# Mutating a minibinder against a transcriptional repressor

The target was a transcriptional repressor from the Bacteroidota/Chlorobiota group.

Target sequence: MNLHLREQLSQAGLKITPQRIAVLESFKSAPKHPTAEQIIAQVRLKHPEIAVGTIYNILDALVEKGIITRVKTDRDIMRYDSVSEKHHHLYCSESETIADYYDDELNKMLEEYFKKKRIDNFSVEEIKLQIMGKFSNP

Starting binder sequence: QPDSSDNEVYERLDARLRLWVLIVYPDGRANLYGPRGSFEPVTLDAVLPNRRLRVRGEIFRFTQ

Co-folded model of the target and the binder:
Amino acid sequence: MNLHLREQLSQAGLKITPQRIAVLESFKSAPKHPTAEQIIAQVRLKHPEIAVGTIYNILDALVEKGIITRVKTDRDIMRYDSVSEKHHHLYCSESETIADYYDDELNKMLEEYFKKKRIDNFSVEEIKLQIMGKFSNP
Amino acid sequence: QPDSSDNEVYERLDARLRLWVLIVYPDGRANLYGPRGSFEPVTLDAVLPNRRLRVRGEIFRFTQ
């Protein structure tokens, strides 16, 4: 059901188009933290009529509006993250692997911290941690 | 303010027939996507006639 995706686009001030919905939907079928190449493949599997340039333009718009984020690694290849549920990233400095880390208790702790400690002239909208380390059992 | 549908898309094929995509914003910012989806903000070298742009010595043509 794409009612949630329509709401995401509307709340971000983006016009709702079939092409933008198709790109957002592709994250359900793609690997976690997909590359642009993987997103394009997933989109064009169902919607071969959508041009590659259109998909890149949509990805740009979604990043600019904060609906998805670019996930940087030490390599040149850019990955994307479109999970609406708040989460963090574990980054392995050895393998350059990125894993999702979900911790509602941590999220509540971070929220409570910034309710008490106000940053002057700044409204916190989101906190995403990149937790650096190494996996014990890769 | 701006809907990203105001962006312009430019494209070129390299010598190996791989697609390069340039997204140009109304404010003049541009993002370059390589064939495997590498991403890099870039500066335009020139605006050329017939809806063409030059970036890093390569000519891109408007597609949308």

All structures and binding effects described here came from computation rather than measurement.

## S4D+Y25K+D45E

Binder loop residue Ser4 hydrogen-bonded to target Arg20 and rested against Ala61. On binder strand 2, Tyr25 packed and hydrogen-bonded with target Asp60, while Asp45 on strand 5 had no stable contact.

Predicted binding was stronger, and this variant became the running best. Lys25 formed salt bridges with target Asp60 and Glu64, and Asp4 lay against target Leu14 and Lys15, bonding to the latter's backbone. Glu45 stayed unengaged, and binder Gly37 gained a backbone hydrogen bond to target Tyr56. Lysine plausibly suited two acids one helical turn apart, although its contribution was not isolated.

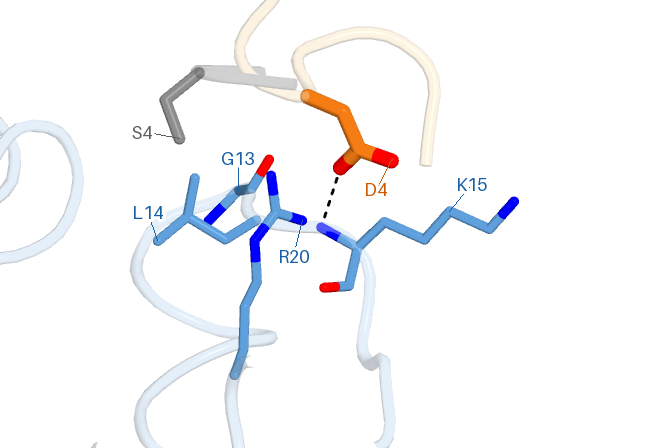
S4D near target Leu14, Lys15 and Arg20, with the old binder overlaid on the new pose (old side chain gray, new orange, target blue). Each close-up shows one of several predicted models, with close polar atoms joined by dashes; the text goes by what most predictions agree on, which may be fewer bonds.

## I23V+R36D+F39R

Ile23 on binder strand 2 sat against the target helix at Tyr56, Asn57 and Asp60. Loop residue Arg36 grazed target Glu37, Tyr56 and Ile77, and Phe39 on strand 4 covered target Arg70 and Met78.

The variant scored far below the running best. No reliable pose emerged, so its contacts were unknown. Shortening Ile23 may have loosened the packing, and Arg39 may have been repelled by target Arg70.

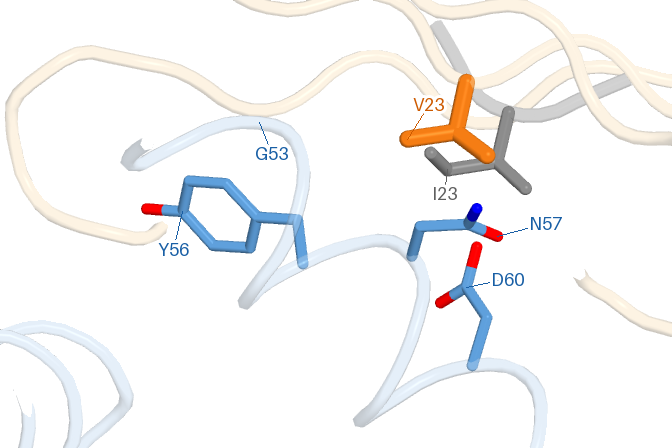
I23V beside target Gly53, Tyr56, Asn57 and Asp60.

## I23Y+F39E

Binder Ile23, lying on target Tyr56, Asn57 and Asp60, became tyrosine, while Phe39, against target Arg70 and Met78, became glutamate.

This pair was computed to be highly unfavorable, and the binder could not be placed with confidence. Tyrosine may have been too bulky to fit against the helix. Glutamate could in principle pair with target Arg70, but it lacked phenylalanine's broad nonpolar face.

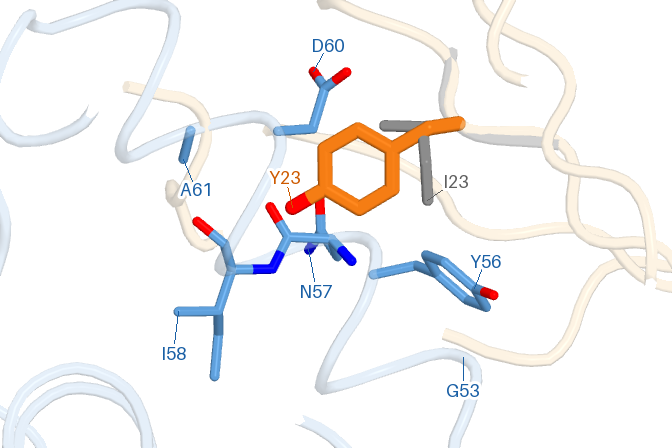
I23Y overlaid on the earlier pose, near target Tyr56, Asn57 and Asp60.

## V9L+R29Y

On binder strand 1, Val9 touched target Gly53 and Asn57. On strand 3, Arg29 formed a salt bridge with target Glu64.

The result was a much poorer predicted binder. Leu9 kept valine's partners, but Tyr29 made no lasting contact. Binder Ile23 also lost its packing against target Asp60, and Gly37 its bond to target Tyr56. The missing salt bridge was a likely cause, though the larger leucine could also have shifted the sheet.

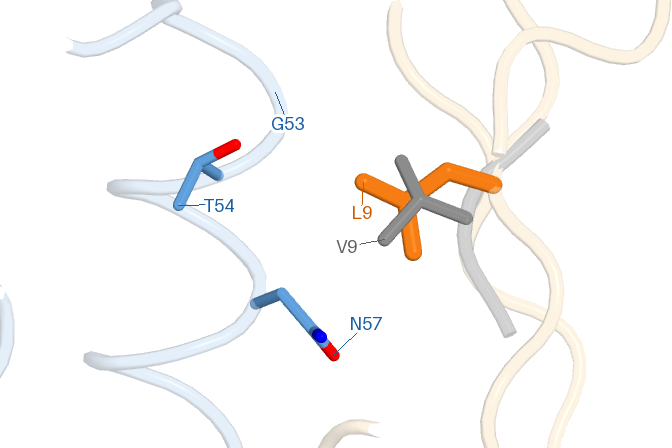
V9L next to target Gly53, Thr54 and Asn57.

## Y33L+F39E

Tyr33 on binder strand 3 packed against target Tyr56 and Asp60 and hydrogen-bonded to Asp60 and Arg70. Binder Phe39 lay on target Arg70 and Met78.

Predicted binding was far weaker, with no dependable model of the complex. Removing both rings probably stripped away much of the packing in this region, and leucine had no hydroxyl to replace tyrosine's hydrogen bonds.

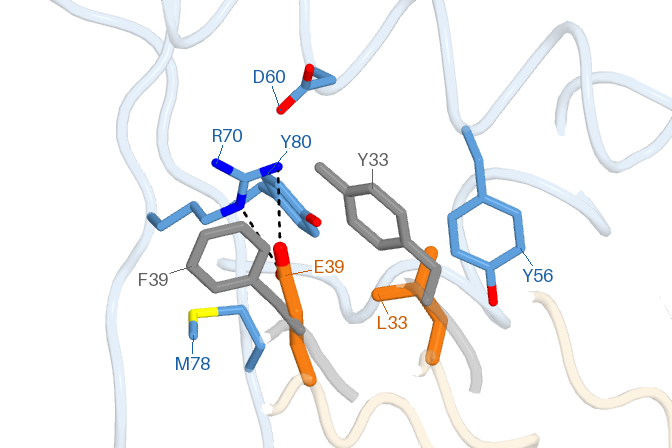
Y33L+F39E with target Tyr56, Asp60, Arg70 and Met78.

## S5T+V47A

Binder loop residue Ser5 only brushed target Arg20, and Val47 on strand 5 had no regular target partner.

The variant scored above the running best and replaced it. Thr5 made glancing contact with target Leu14, Arg20 and Ala61, while Ala47 remained unengaged. The extra methyl group may have added a little packing, but the contacts did not clearly explain the gain.

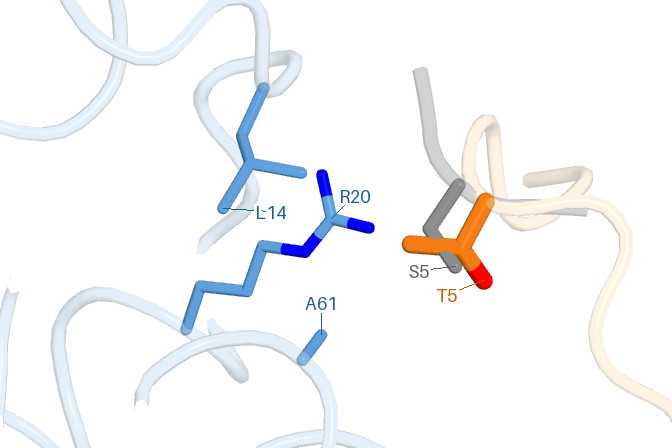
S5T near target Leu14, Arg20 and Ala61.

## E11R+L19K

Glu11 on binder strand 1 skimmed target Gly53, and Leu19 on strand 2 made a hydrophobic contact with target Val52.

Together these mutations were expected to hurt badly. Neither new residue held a target contact, and packing was lost between binder Asp4 and target Leu14 and between binder Gln64 and target Thr54. Charged lysine was probably a poor partner for valine, though Arg11 could have contributed.

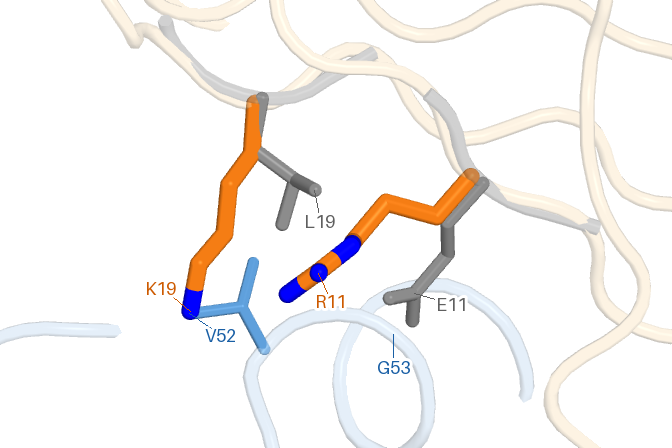
E11R+L19K beside target Val52 and Gly53.

## N31H+G37D

Asn31 on binder strand 3 hydrogen-bonded to target Asp60. Gly37 on strand 4 had only light contact with target Ala36, Tyr56 and Met78.

The pair was computed to be favorable and was carried forward. His31 kept the bond to target Asp60 and added packing. Asp37 hydrogen-bonded to target Thr35 and the backbone of Ala36 and Glu37, while its own backbone paired with that of target Met78. Binder Arg36 gained a backbone bond to target Glu37, and Lys25 settled against target Glu64.

Aspartate often caps the exposed backbone NH groups at the start of a helix. Such a cap may have outweighed the nearby negative charge of target Glu37, although His31 could have shared the credit.

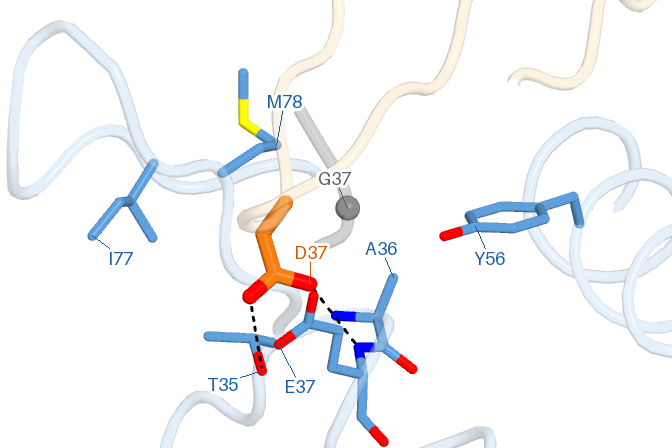
G37D with target Thr35, Ala36, Glu37 and Met78.

## E11D+Y33F+D37Y

Binder Glu11 lay at the fringe by target Gly53. Tyr33 hydrogen-bonded to target Asp60 and Arg70, and Asp37 to target Thr35, Ala36 and Glu37.

Predicted binding became much weaker. Asp11 had no stable partner, Phe33 packed without hydrogen bonds, and Tyr37 leaned on target Asp76 instead. Binder Glu40 gained a salt bridge to target Arg70 but approached Asp60, and binder Asp4 lost contacts. Giving up two sets of hydrogen bonds probably accounted for much of the drop.

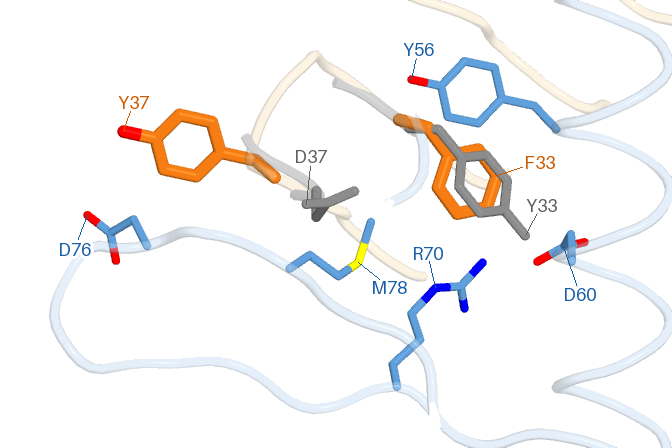
Y33F+D37Y near target Tyr56, Asp60, Arg70 and Asp76, with the old binder overlaid on the new pose.

## P2E+N7Q+V9Q

In the binder's opening loop, Pro2 had no consistent contact and Asn7 hydrogen-bonded to target Asn57. Val9 rested on target Gly53 and Asn57.

The variant scored about level with the running best, which was retained. Both glutamines bonded to target Asn57, Gln7 reached target Ala61, and Glu2 stayed free. These gains may have been offset by losses elsewhere, including hydrogen bonds from binder Asp37 and Gln64 to target Met78 and Thr54, respectively.

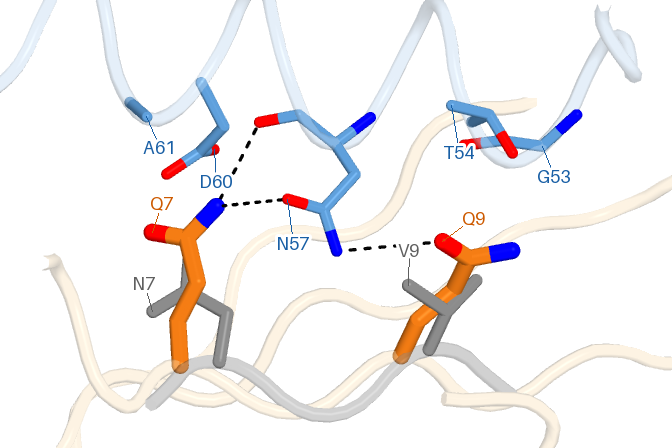
N7Q+V9Q along target Gly53, Asn57 and Ala61.

## Y33R+D37A

Binder Tyr33 spanned target Tyr56, Asp60 and Arg70, while Asp37 engaged the target's Thr35 to Glu37 segment.

This variant was a far poorer predicted binder, and its placement was uncertain. Alanine could not supply aspartate's side-chain hydrogen bonds. Arginine might have paired with target Asp60, but it sacrificed the ring and probably brought positive charge close to target Arg70.

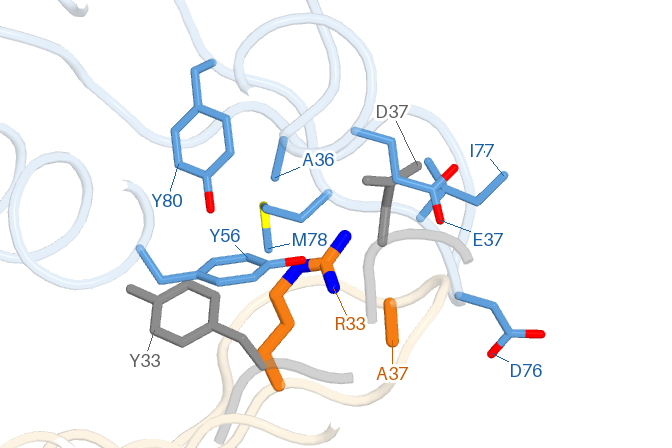
Y33R+D37A overlaid on the earlier pose, near target Ala36, Glu37, Tyr56 and Met78.

## K25Y+H31N+D37G

These binder positions returned to their starting residues. Lys25 had bridged target Asp60 and Glu64, His31 had bonded to target Asp60, and Asp37 had held target Thr35 through Glu37.

The reversal was computed to be strongly unfavorable. Tyr25 and Asn31 still hydrogen-bonded to target Asp60, but lysine's salt bridges were gone, Gly37 made only faint contact, and binder Asp4 loosened. This fit the idea that charge pairing and helix capping both helped, without separating them.

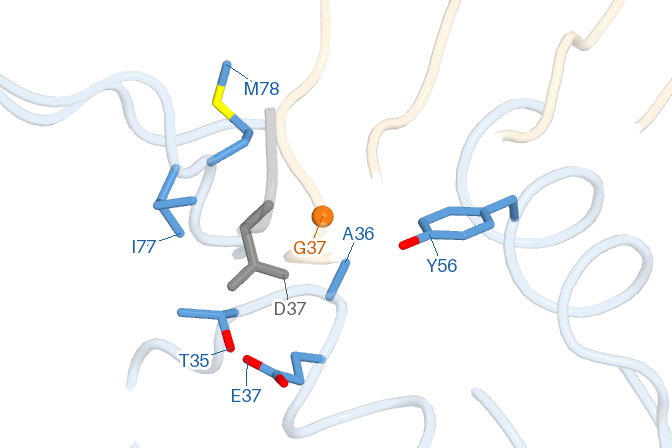
D37G beside target Thr35, Ala36, Glu37 and Met78.

## R36H+S38K

Binder Arg36 made a backbone hydrogen bond to target Glu37, and Ser38 on strand 4 just reached target Asp76.

Predicted binding was essentially unchanged, and neither mutation was kept. His36 preserved the backbone bond, which needed no particular side chain. Lys38 added a salt bridge to target Asp76, perhaps worth little because exposed charges are already well solvated by water.

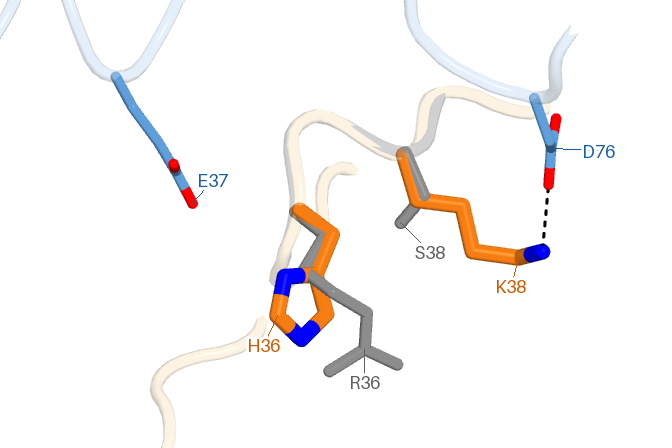
R36H+S38K with target Glu37 and Asp76.

## N7L+I23Q

Binder Asn7 hydrogen-bonded to target Asn57, and Ile23 pressed against target Asn57 and Asp60.

The variant scored far below the running best and gave no trustworthy pose. Both substitutions plausibly mismatched their sites: leucine removed a hydrogen-bonding side chain, while glutamine put a flexible polar group where a branched hydrophobic one had packed.

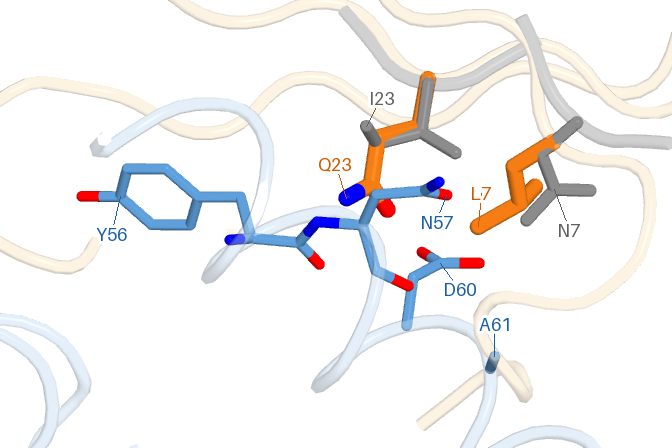
N7L+I23Q overlaid on the earlier pose, by target Tyr56, Asn57, Asp60 and Ala61.

## D37H+F39P

On binder strand 4, Asp37 bonded to target Thr35, Ala36, Glu37 and Met78, and Phe39 contacted target Arg70 and Met78.

These mutations were expected to hurt severely, and the binding geometry was unresolved. Histidine was probably a poor substitute for the capping carboxylate. Proline removed the aromatic surface and, lacking a backbone NH, may have distorted the strand.

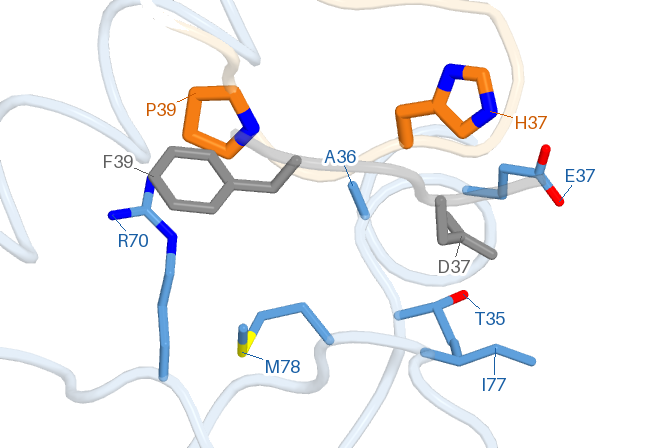
D37H+F39P near target Thr35, Glu37, Arg70 and Met78.

## N7V+F39D

Valine replaced binder Asn7, a hydrogen-bond partner of target Asn57, and aspartate replaced the Phe39 ring on target Arg70 and Met78.

Predicted binding was much weaker, and no convincing complex was obtained. Valine could not make the side-chain bond, and a short carboxylate was unlikely to cover the methionine, whatever its attraction to the arginine.

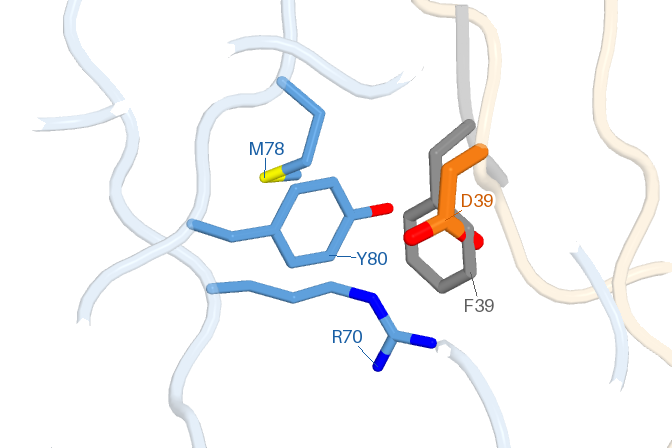
F39D overlaid on the earlier pose, with target Arg70, Met78 and Tyr80.

## H31N+F39R

Binder His31 packed and hydrogen-bonded with target Asp60, while Phe39 sat over target Arg70 and Met78.

The combination was computed to be very unfavorable. Asn31 scarcely reached target Asp60. Arg39 formed a salt bridge with that acid, but left target Met78 and lay against the like-charged Arg70. Binder Lys25 lost its own bridge to target Asp60, and Ile23 its packing there, so the new ion pair seemed to come at the expense of existing contacts.

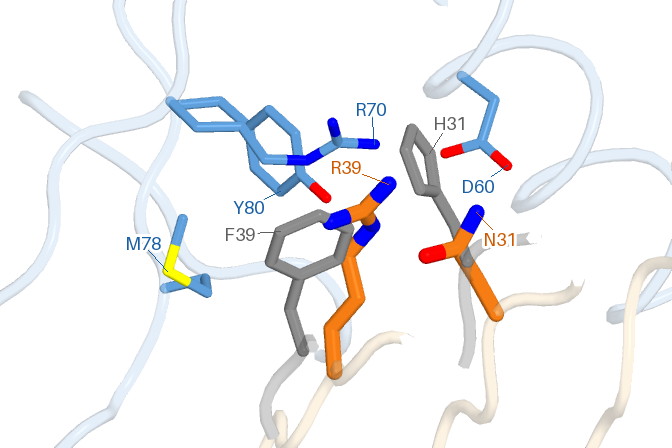
H31N+F39R among target Asp60, Arg70, Met78 and Tyr80.

## The final design: S4D+S5T+Y25K+N31H+G37D+D45E+V47A

The overall best combined S4D+Y25K+D45E, S5T+V47A and N31H+G37D. It was a far better predicted binder than the start, with a confidently modelled interface.

Final sequence: QPDDTDNEVYERLDARLRLWVLIVKPDGRAHLYGPRDSFEPVTLEAALPNRRLRVRGEIFRFTQ

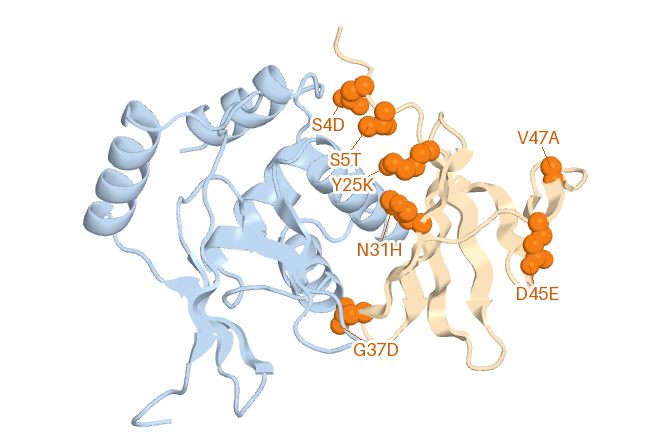
The final complex, with the target pale blue, the binder pale orange and side chains differing from the start as orange spheres.

## What this target wanted from a binder

Because mutations always came in groups, preferences at single positions remained inferences. The predictions favored a sheet laid along the target helix from Val52 to Glu64, with nonpolar binder residues Val9, Leu19, Val21 and Ile23. Target Asp60 and Glu64 were best met by positive side chains at binder positions 25 and 29 and hydrogen bonds from His31 and Tyr33. An aromatic ring at 39 suited target Arg70 and Met78.

Around that core, the predictions favored aspartate at binder position 37 for target Thr35 and the adjoining backbone, aspartate at 4 near target Lys15 and Arg20, and an amide at 7 for target Asn57. Glutamines at binder positions 7 and 9 were tolerated together, as was R36H+S38K.

The clearest changes to avoid were replacements of binder Ile23, Tyr33, Asp37 or Phe39, since every variant containing one had much weaker predicted binding. New salt bridges did not rescue variants that gave up established packing or hydrogen bonds.